The target is an LprI-like N-terminal domain-containing protein, named for the lysozyme inhibitor LprI, and its sequence here may cover just one domain: MKSWLLVLALASLGAHAAEDGPTPCDNVDDSKASLACSAYNKKTAESELKDAYKDLLDRAKSNFSGEPAKQAKMKDLITAAQAQWEKTRDSDCTIETFEAKPGTPEFTTAQDDCIAQKSDERSEYLQTLANPGDEGDVPEQ

The starting design is a 68-residue minibinder: NDKLKLGAYERKYNIYMANLRAHLELLKEGTEEGKKRAELVFSPETEENFKEFLKEFKEFLKELKAKQ

In silico complex, binder last:
């Protein structure tokens, strides 16, 4: 347990300054700051998932250029899969936070963090779809 | 997608840190219930996983800097 304190100090210096400037996760010293950080994690993870979902729809459309029946079918499949996943995510996060007391900061933080992690996993998975062998079958533009 | 990966790494780091803080707070209670809850939120297995995660995160940051 003692050695990870040194590692934490090194890791925290690098991650922060690279992207966006100050965030609610910069200095988490109390439960109010923890709530703000977890809400920010949920919000940003859901925003990135929305982007990954839109990118997937765009790739599927581009992949089947000139094939409107396949484009429509893929759009329907992707849309239905995402709607089903959202319901599953909510149920799984209810299961994972079952032992936390509703109405407490611990419950809200645990829910927000669960949703953020599930959303990041989903985003990563969506990035693998409609790309097989196309390593960027990036439109030859 | 580097931006997507960076965000996921940062969020996972924040979650590990929150669980570690909770673990330390629960140990300060000095009760048997506190010790049990401390293990639930941050076990020896969680600590090993966190060390491996930090290695991966450091490697990712190096790769990201090399591209910038």
């Amino acid at each position: 347990m003692k050695s990870w304190l040194l590692v934490l100090a090194l890791a925290s210096l690098g991650a922060h300054a690279a992207e966006d400037g100050p965030t609610p996760c910069d200095n988490v010293d109390d439960s109010k700051a923890s709530l703000a950080c977890s809400a920010y994690n949920k919000k940003t993870a859901e925003s990135e998932l929305k982007d990954a979902y839109k990118d997937l729809l765009d790739r599927a459309k581009s992949n089947f250029s000139g094939e409107p029946a396949k484009q429509a079918k893929m759009k329907d499949l992707i849309t239905a899969a995402q709607a089903q996943w959202e319901k599953t995510r909510d149920s799984d996060c209810t299961i994972e936070t079952f032992e936390a007391k509703p109405g407490t900061p611990e419950f809200t933080t645990a829910q927000d963090d669960c949703i953020a992690q599930k959303s990041d996993e989903r985003s990563e998975y969506l990035q693998t779809l409609a790309n097989p062998g196309d390593e960027g079958d990036v439109p030859e533009q | 997608n580097d931006k997507l990966k960076l965000g996921a790494y940062e969020r996972k780091y924040n979650i590990y840190m929150a669980n570690l803080r909770a673990h330390l707070e629960l140990l300060k209670e000095g009760t048997e219930e506190g010790k049990k809850r401390a293990e639930l939120v941050f076990s020896p297995e969680t600590e090993e996983n966190f060390k491996e995660f930090l290695k991966e995160f450091k490697e990712f940051l190096k790769e990201l800097k090399a591209k910038q």

The site is largely helical and rich in acidic side chains. The binder's first helix lies along it, with Leu4 against target Glu48, Ser123 and Gln127, Arg11 paired with target Glu48 and Asp120, Ile15 on target Asp113 and Gln117, and Arg21 on target Val28. All structures and effects on binding described here are computed, not measured. Each mutant is compared with the parent, the best design up to that point.

F50L yields a binder predicted to grip the target about as firmly as the parent. Phe50, in the binder's third helix, has no steady partner, while leucine rests against target Leu6. The added contact brings no clear benefit, and the swap is not kept.

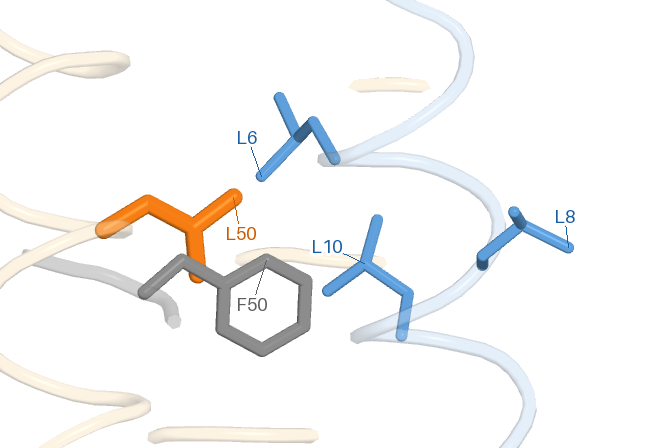
F50L near target Leu6, Leu8 and Leu10, with the old side chain gray, the new one orange and target residues blue. The close-ups each come from a single predicted structure, whose polar contacts are dashed; the description keeps to bonds found in a majority of the models.

The modelled interaction of the Y13L mutant keeps roughly the parent's strength. On the first helix, tyrosine only grazes target Ala11 and Ser12, and leucine grazes Ser12, so there appears to be little to lose. The parent stays.

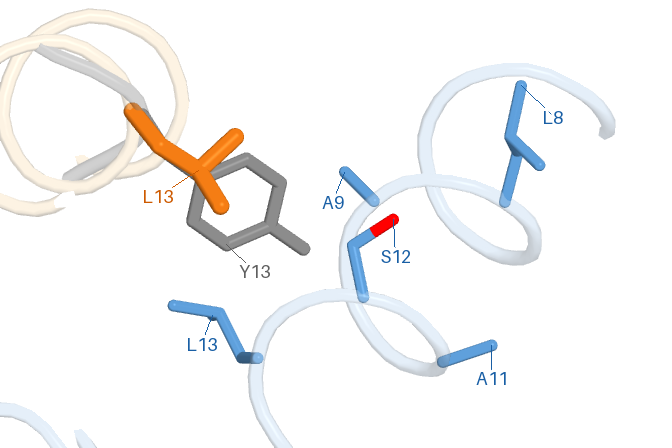
Y13L beside target Ala9, Ala11 and Ser12.

R21A renders the binder far stickier toward the target in the prediction. Alanine keeps arginine's contact with target Val28 and adds Asp29. One turn along, binder Glu25 now meets target Asp30 and hydrogen-bonds to Ser31, including its backbone. Arginine had formed no salt bridge with this acidic loop, and its bulk may have held the helix away. This mutant becomes the parent.

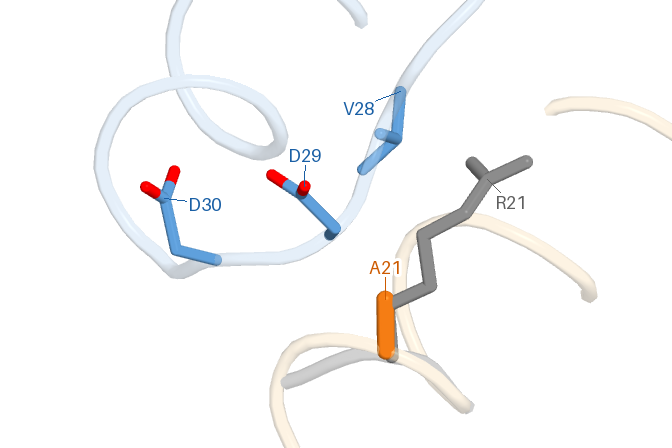
R21A by target Val28, Asp29 and Asp30, with the old binder laid onto the new pose.

With E25N in place, the binder is expected to bind much as before. Asparagine gives up the hydrogen bonds to target Ser31 and merely brushes Asp29, Asp30 and Ser31. Those bonds therefore seem unlikely to be the main source of the gain from R21A. The parent retains Glu25.

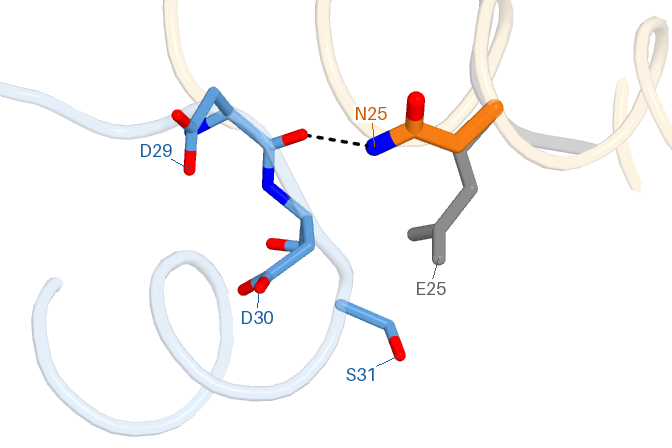
E25N beside target Asp29, Asp30 and Ser31.

As far as predicted binding goes, E47D is detrimental and is dropped. Glu47, on the binder's third helix, lightly touches target Ser3, whereas the shorter aspartate has no lasting contact. The pose shifts: binder Asn14 gains target Cys37 and Asn41, but binder Ala21 leaves target Val28, and binder Glu25 loses target Asp30 and the Ser31 backbone. So faint an original contact does not readily explain this movement.

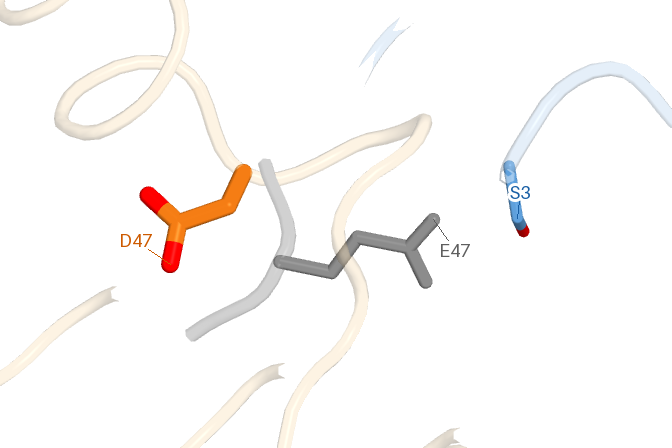
E47D near target Ser3.

F50L, now on the parent carrying R21A, gives a computed grip that is essentially unchanged. Leucine just reaches target Val7, where phenylalanine had no consistent partner. The position again looks peripheral, and phenylalanine stays.

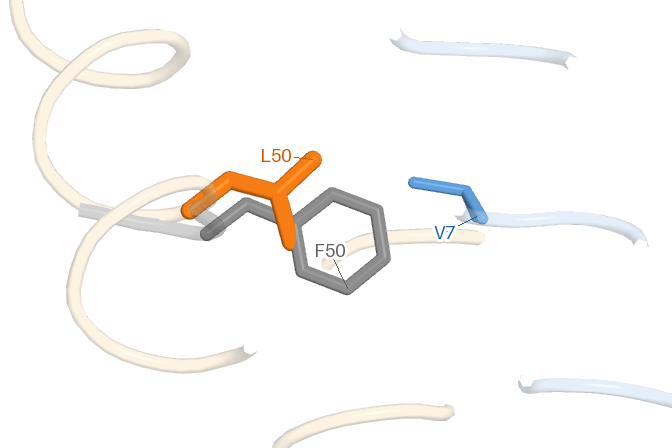
F50L near target Val7.

The predicted interaction of the A22I mutant gains greatly in strength over the parent. Alanine hardly reaches target Ser34, but isoleucine extends from the first helix to nestle among target Ser31, Ser34, Pro105, Glu106 and Thr109. The larger nonpolar group probably fills a vacant space, since even polar residues offer carbon surfaces for packing. Backbone hydrogen bonds also appear from binder Arg11 and Ala18 to target Asn41 and Ser34 respectively, although binder Leu20 and Glu25 lose their packing with target Trp4 and Asp30. The swap is carried forward.

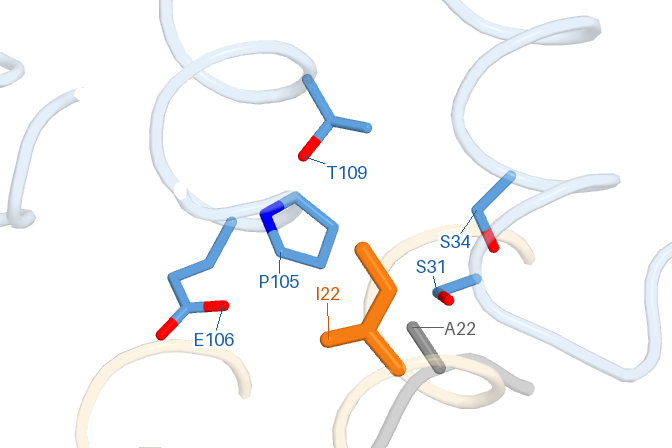
A22I among target Ser31, Ser34, Pro105, Glu106 and Thr109.

R37E leaves the modelled binder less sticky toward the target. In the parent, Arg37 on the second helix lies against target Glu106 and forms a salt bridge with it. Glutamate puts a like charge there instead, plausibly turning attraction into repulsion, and binder Leu40 loses target Glu99 and Ala100. Arginine is retained.

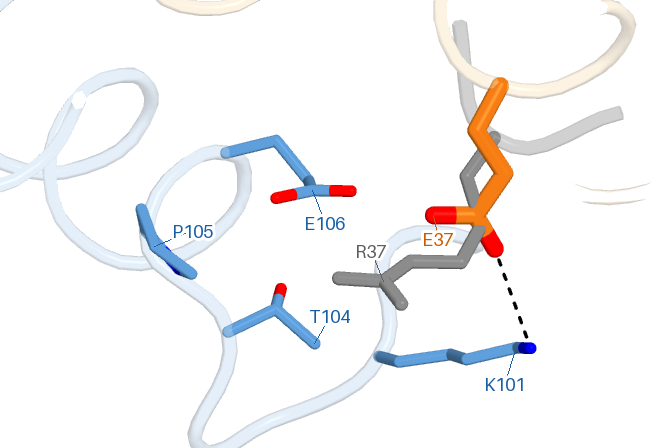
R37E near target Lys101, Thr104, Pro105 and Glu106.

Once A18L is introduced, the binder is predicted to bind more tightly. Alanine at this first-helix position contacts only target Ser34. Leucine preserves that packing and the backbone hydrogen bond while reaching target Cys37, Ser38 and Thr109, which likely buries more surface. Binder Asn19 gains a hydrogen bond to target Asp113 and binder Glu25 regains target Asp30, while binder Leu40 parts from target Glu99. This mutant is the new parent.

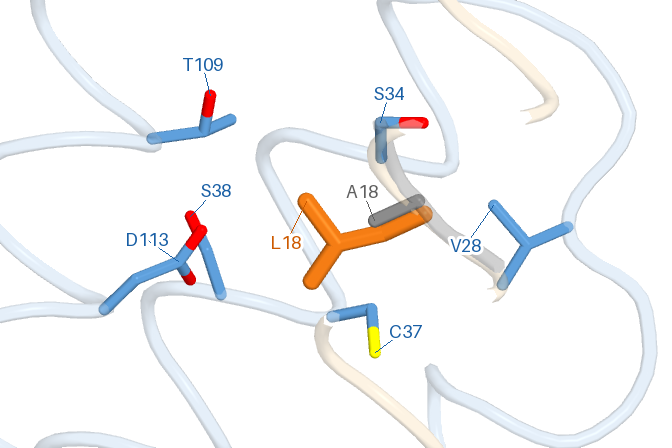
A18L among target Ser34, Cys37, Ser38 and Thr109.

For computed binding, R37G is strongly detrimental and is set aside. The salt bridge to target Glu106 disappears and the pose moves. Binder Met17, Thr46 and Glu47 pick up target Leu8, Trp4 and Ser3, while binder Leu4 and Val41 lose target Glu124 and Glu106. Both swaps at position 37 suggest that the charge pair matters, and glycine may also loosen the second helix.

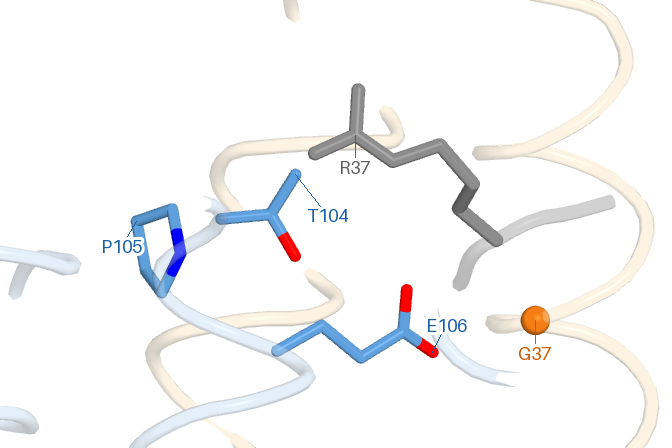
R37G near target Thr104, Pro105 and Glu106.

I22L produces a binder expected to hold the target about as firmly as the parent. Leucine keeps target Ser31, Pro105 and Glu106 but not Ser34 or Thr109, while binder Arg37 and Leu40 gain packing against target Glu106 and Glu99. The space apparently accepts either shape of a nonpolar side chain this size. Isoleucine stays.

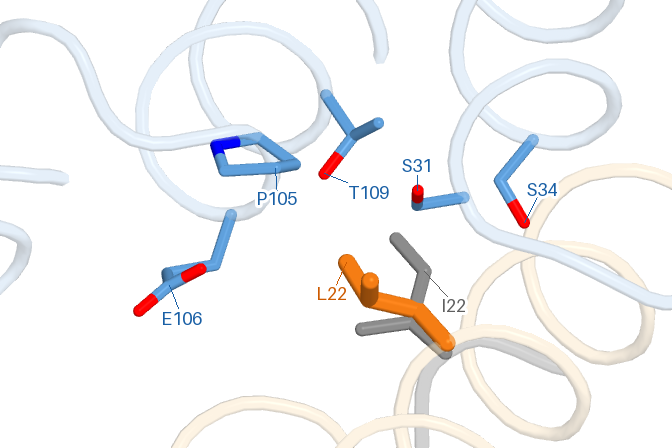
I22L among target Ser31, Ser34, Pro105, Glu106 and Thr109.

The interaction made by the R11K mutant loses much of its predicted strength. Binder Arg11 forms salt bridges with target Glu48 and Asp120, hydrogen-bonds to Thr44, makes a backbone hydrogen bond with Asn41, and lies against Asn41, Ala45 and Asp120. With lysine, the binder cannot be placed reliably. Positive charge alone seems insufficient, perhaps because a single amino group cannot span the partners of arginine's broad guanidinium group. The parent stands.

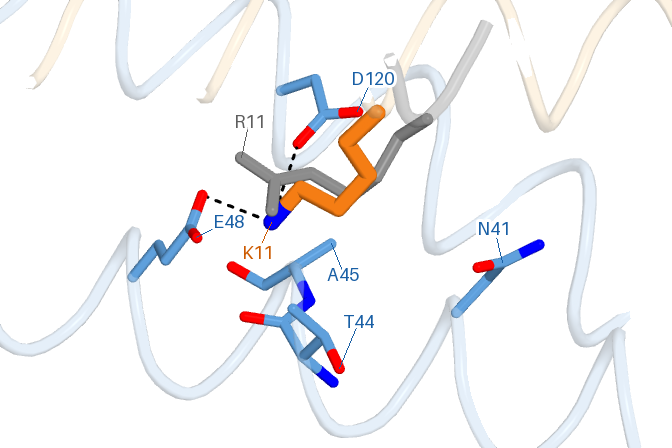
R11K with target Asn41, Thr44, Ala45, Glu48 and Asp120.

R11Y makes the binder far less sticky in the model and is also discarded. Tyrosine offers bulk and a hydroxyl but no positive charge for target Glu48 and Asp120. No dependable pose emerges, so loss of arginine's network is an inferred cause.

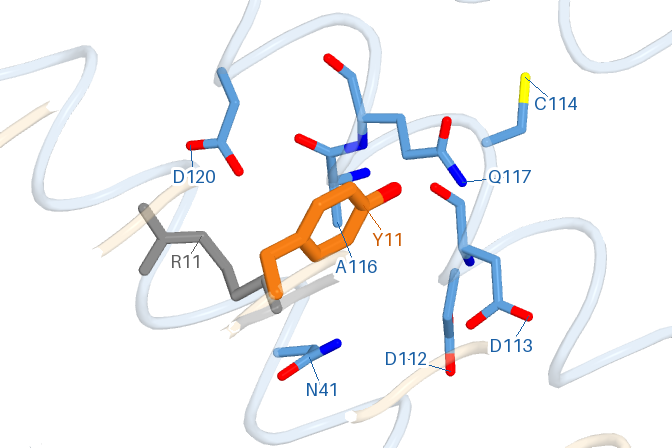
R11Y laid onto the earlier design's pose, near target Asn41, Asp113, Gln117 and Asp120.

Carrying E10V, the binder is predicted to bind as before. Glutamate skims the target loop at His16, Ala17 and Ala18, and valine makes no persistent contact, so this first-helix position appears to contribute little. Binder Ala21 adds a contact with target Asp30, but the swap is not kept.

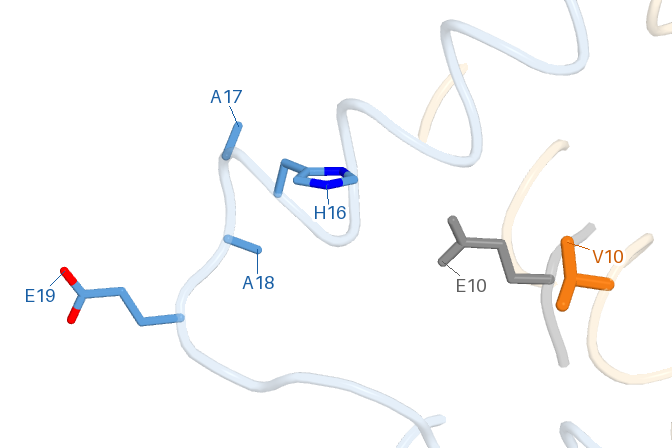
E10V near target His16, Ala17, Ala18 and Glu19.

In terms of modelled binding, E25D is neutral. The shorter aspartate retains the hydrogen bonds to target Ser31 and the packing against Asp30, a like charge that lies close to the parent's glutamate. Binder Ala21 also reaches target Asp30. Together with E25N, this suggests a position tolerant of different polar side chains, and the parent is unchanged.

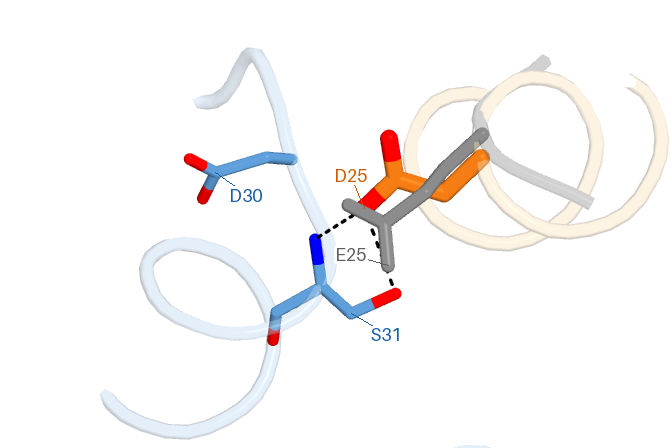
E25D beside target Asp30 and Ser31.

A8K yields a binder whose predicted grip about matches the parent's. Lysine keeps alanine's contact with target Asp120 and adds packing and a salt bridge with Glu124, while binder Ala21 again meets target Asp30. The new charge pair may only repay the cost of shedding water and ordering a flexible side chain. Alanine stays.

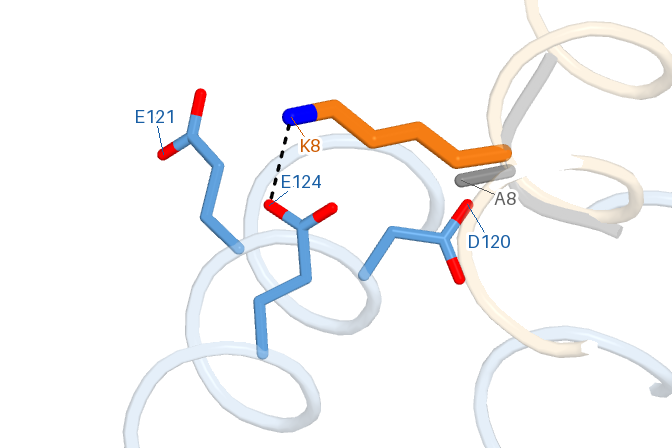
A8K beside target Asp120, Glu121 and Glu124.

The computed interaction of the R11L mutant is far weaker than the parent's, and the swap is rejected. Leucine suits a helix, but its side chain cannot replace arginine's bonds to target Thr44, Glu48 and Asp120. As with lysine and tyrosine, the binder's placement is uncertain, which suggests a need for arginine's charge and shape together.

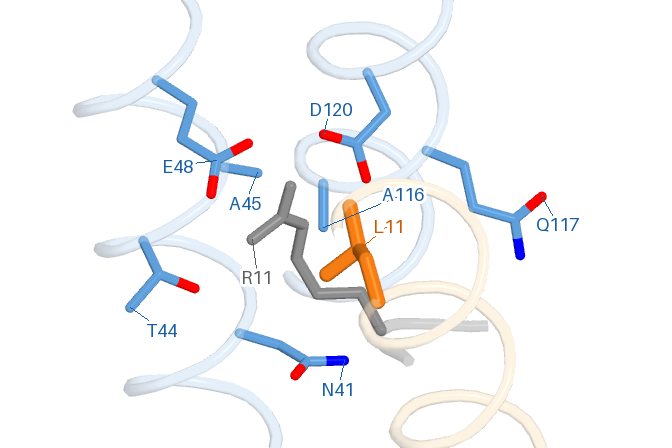
R11L laid onto the earlier design's pose, near target Asn41, Thr44, Glu48 and Asp120.

The best design combines R21A, A22I and A18L, has a confidently modelled interface, and is predicted to bind far better than the start: NDKLKLGAYERKYNIYMLNLAIHLELLKEGTEEGKKRAELVFSPETEENFKEFLKEFKEFLKELKAKQ

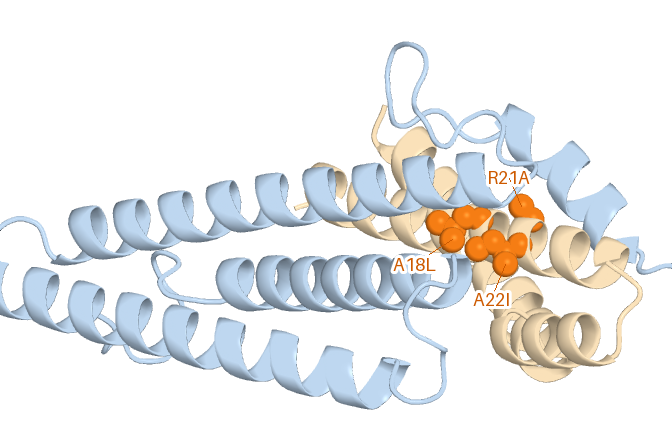
The final complex, with the target pale blue, the binder pale orange and the side chains that differ from the start as orange spheres.

The predictions favor a binder whose first helix carries most of the interface. It needs arginine at position 11 to engage target Thr44, Glu48 and Asp120, leucine at 18 and isoleucine or leucine at 22 to pack around target Ser34 and Pro105, and a small residue such as alanine at 21 against target Val28 and Asp29. From the second helix, arginine at 37 complements target Glu106.

The swaps to avoid are replacing binder Arg11, even with lysine, reversing or removing the charge at 37, restoring arginine at 21, and shortening binder Glu47 to aspartate. Binder positions 8, 10, 13, 25 and 50 tolerate the swaps tried, but even where these add a contact or a salt bridge, they bring no clear gain in predicted binding.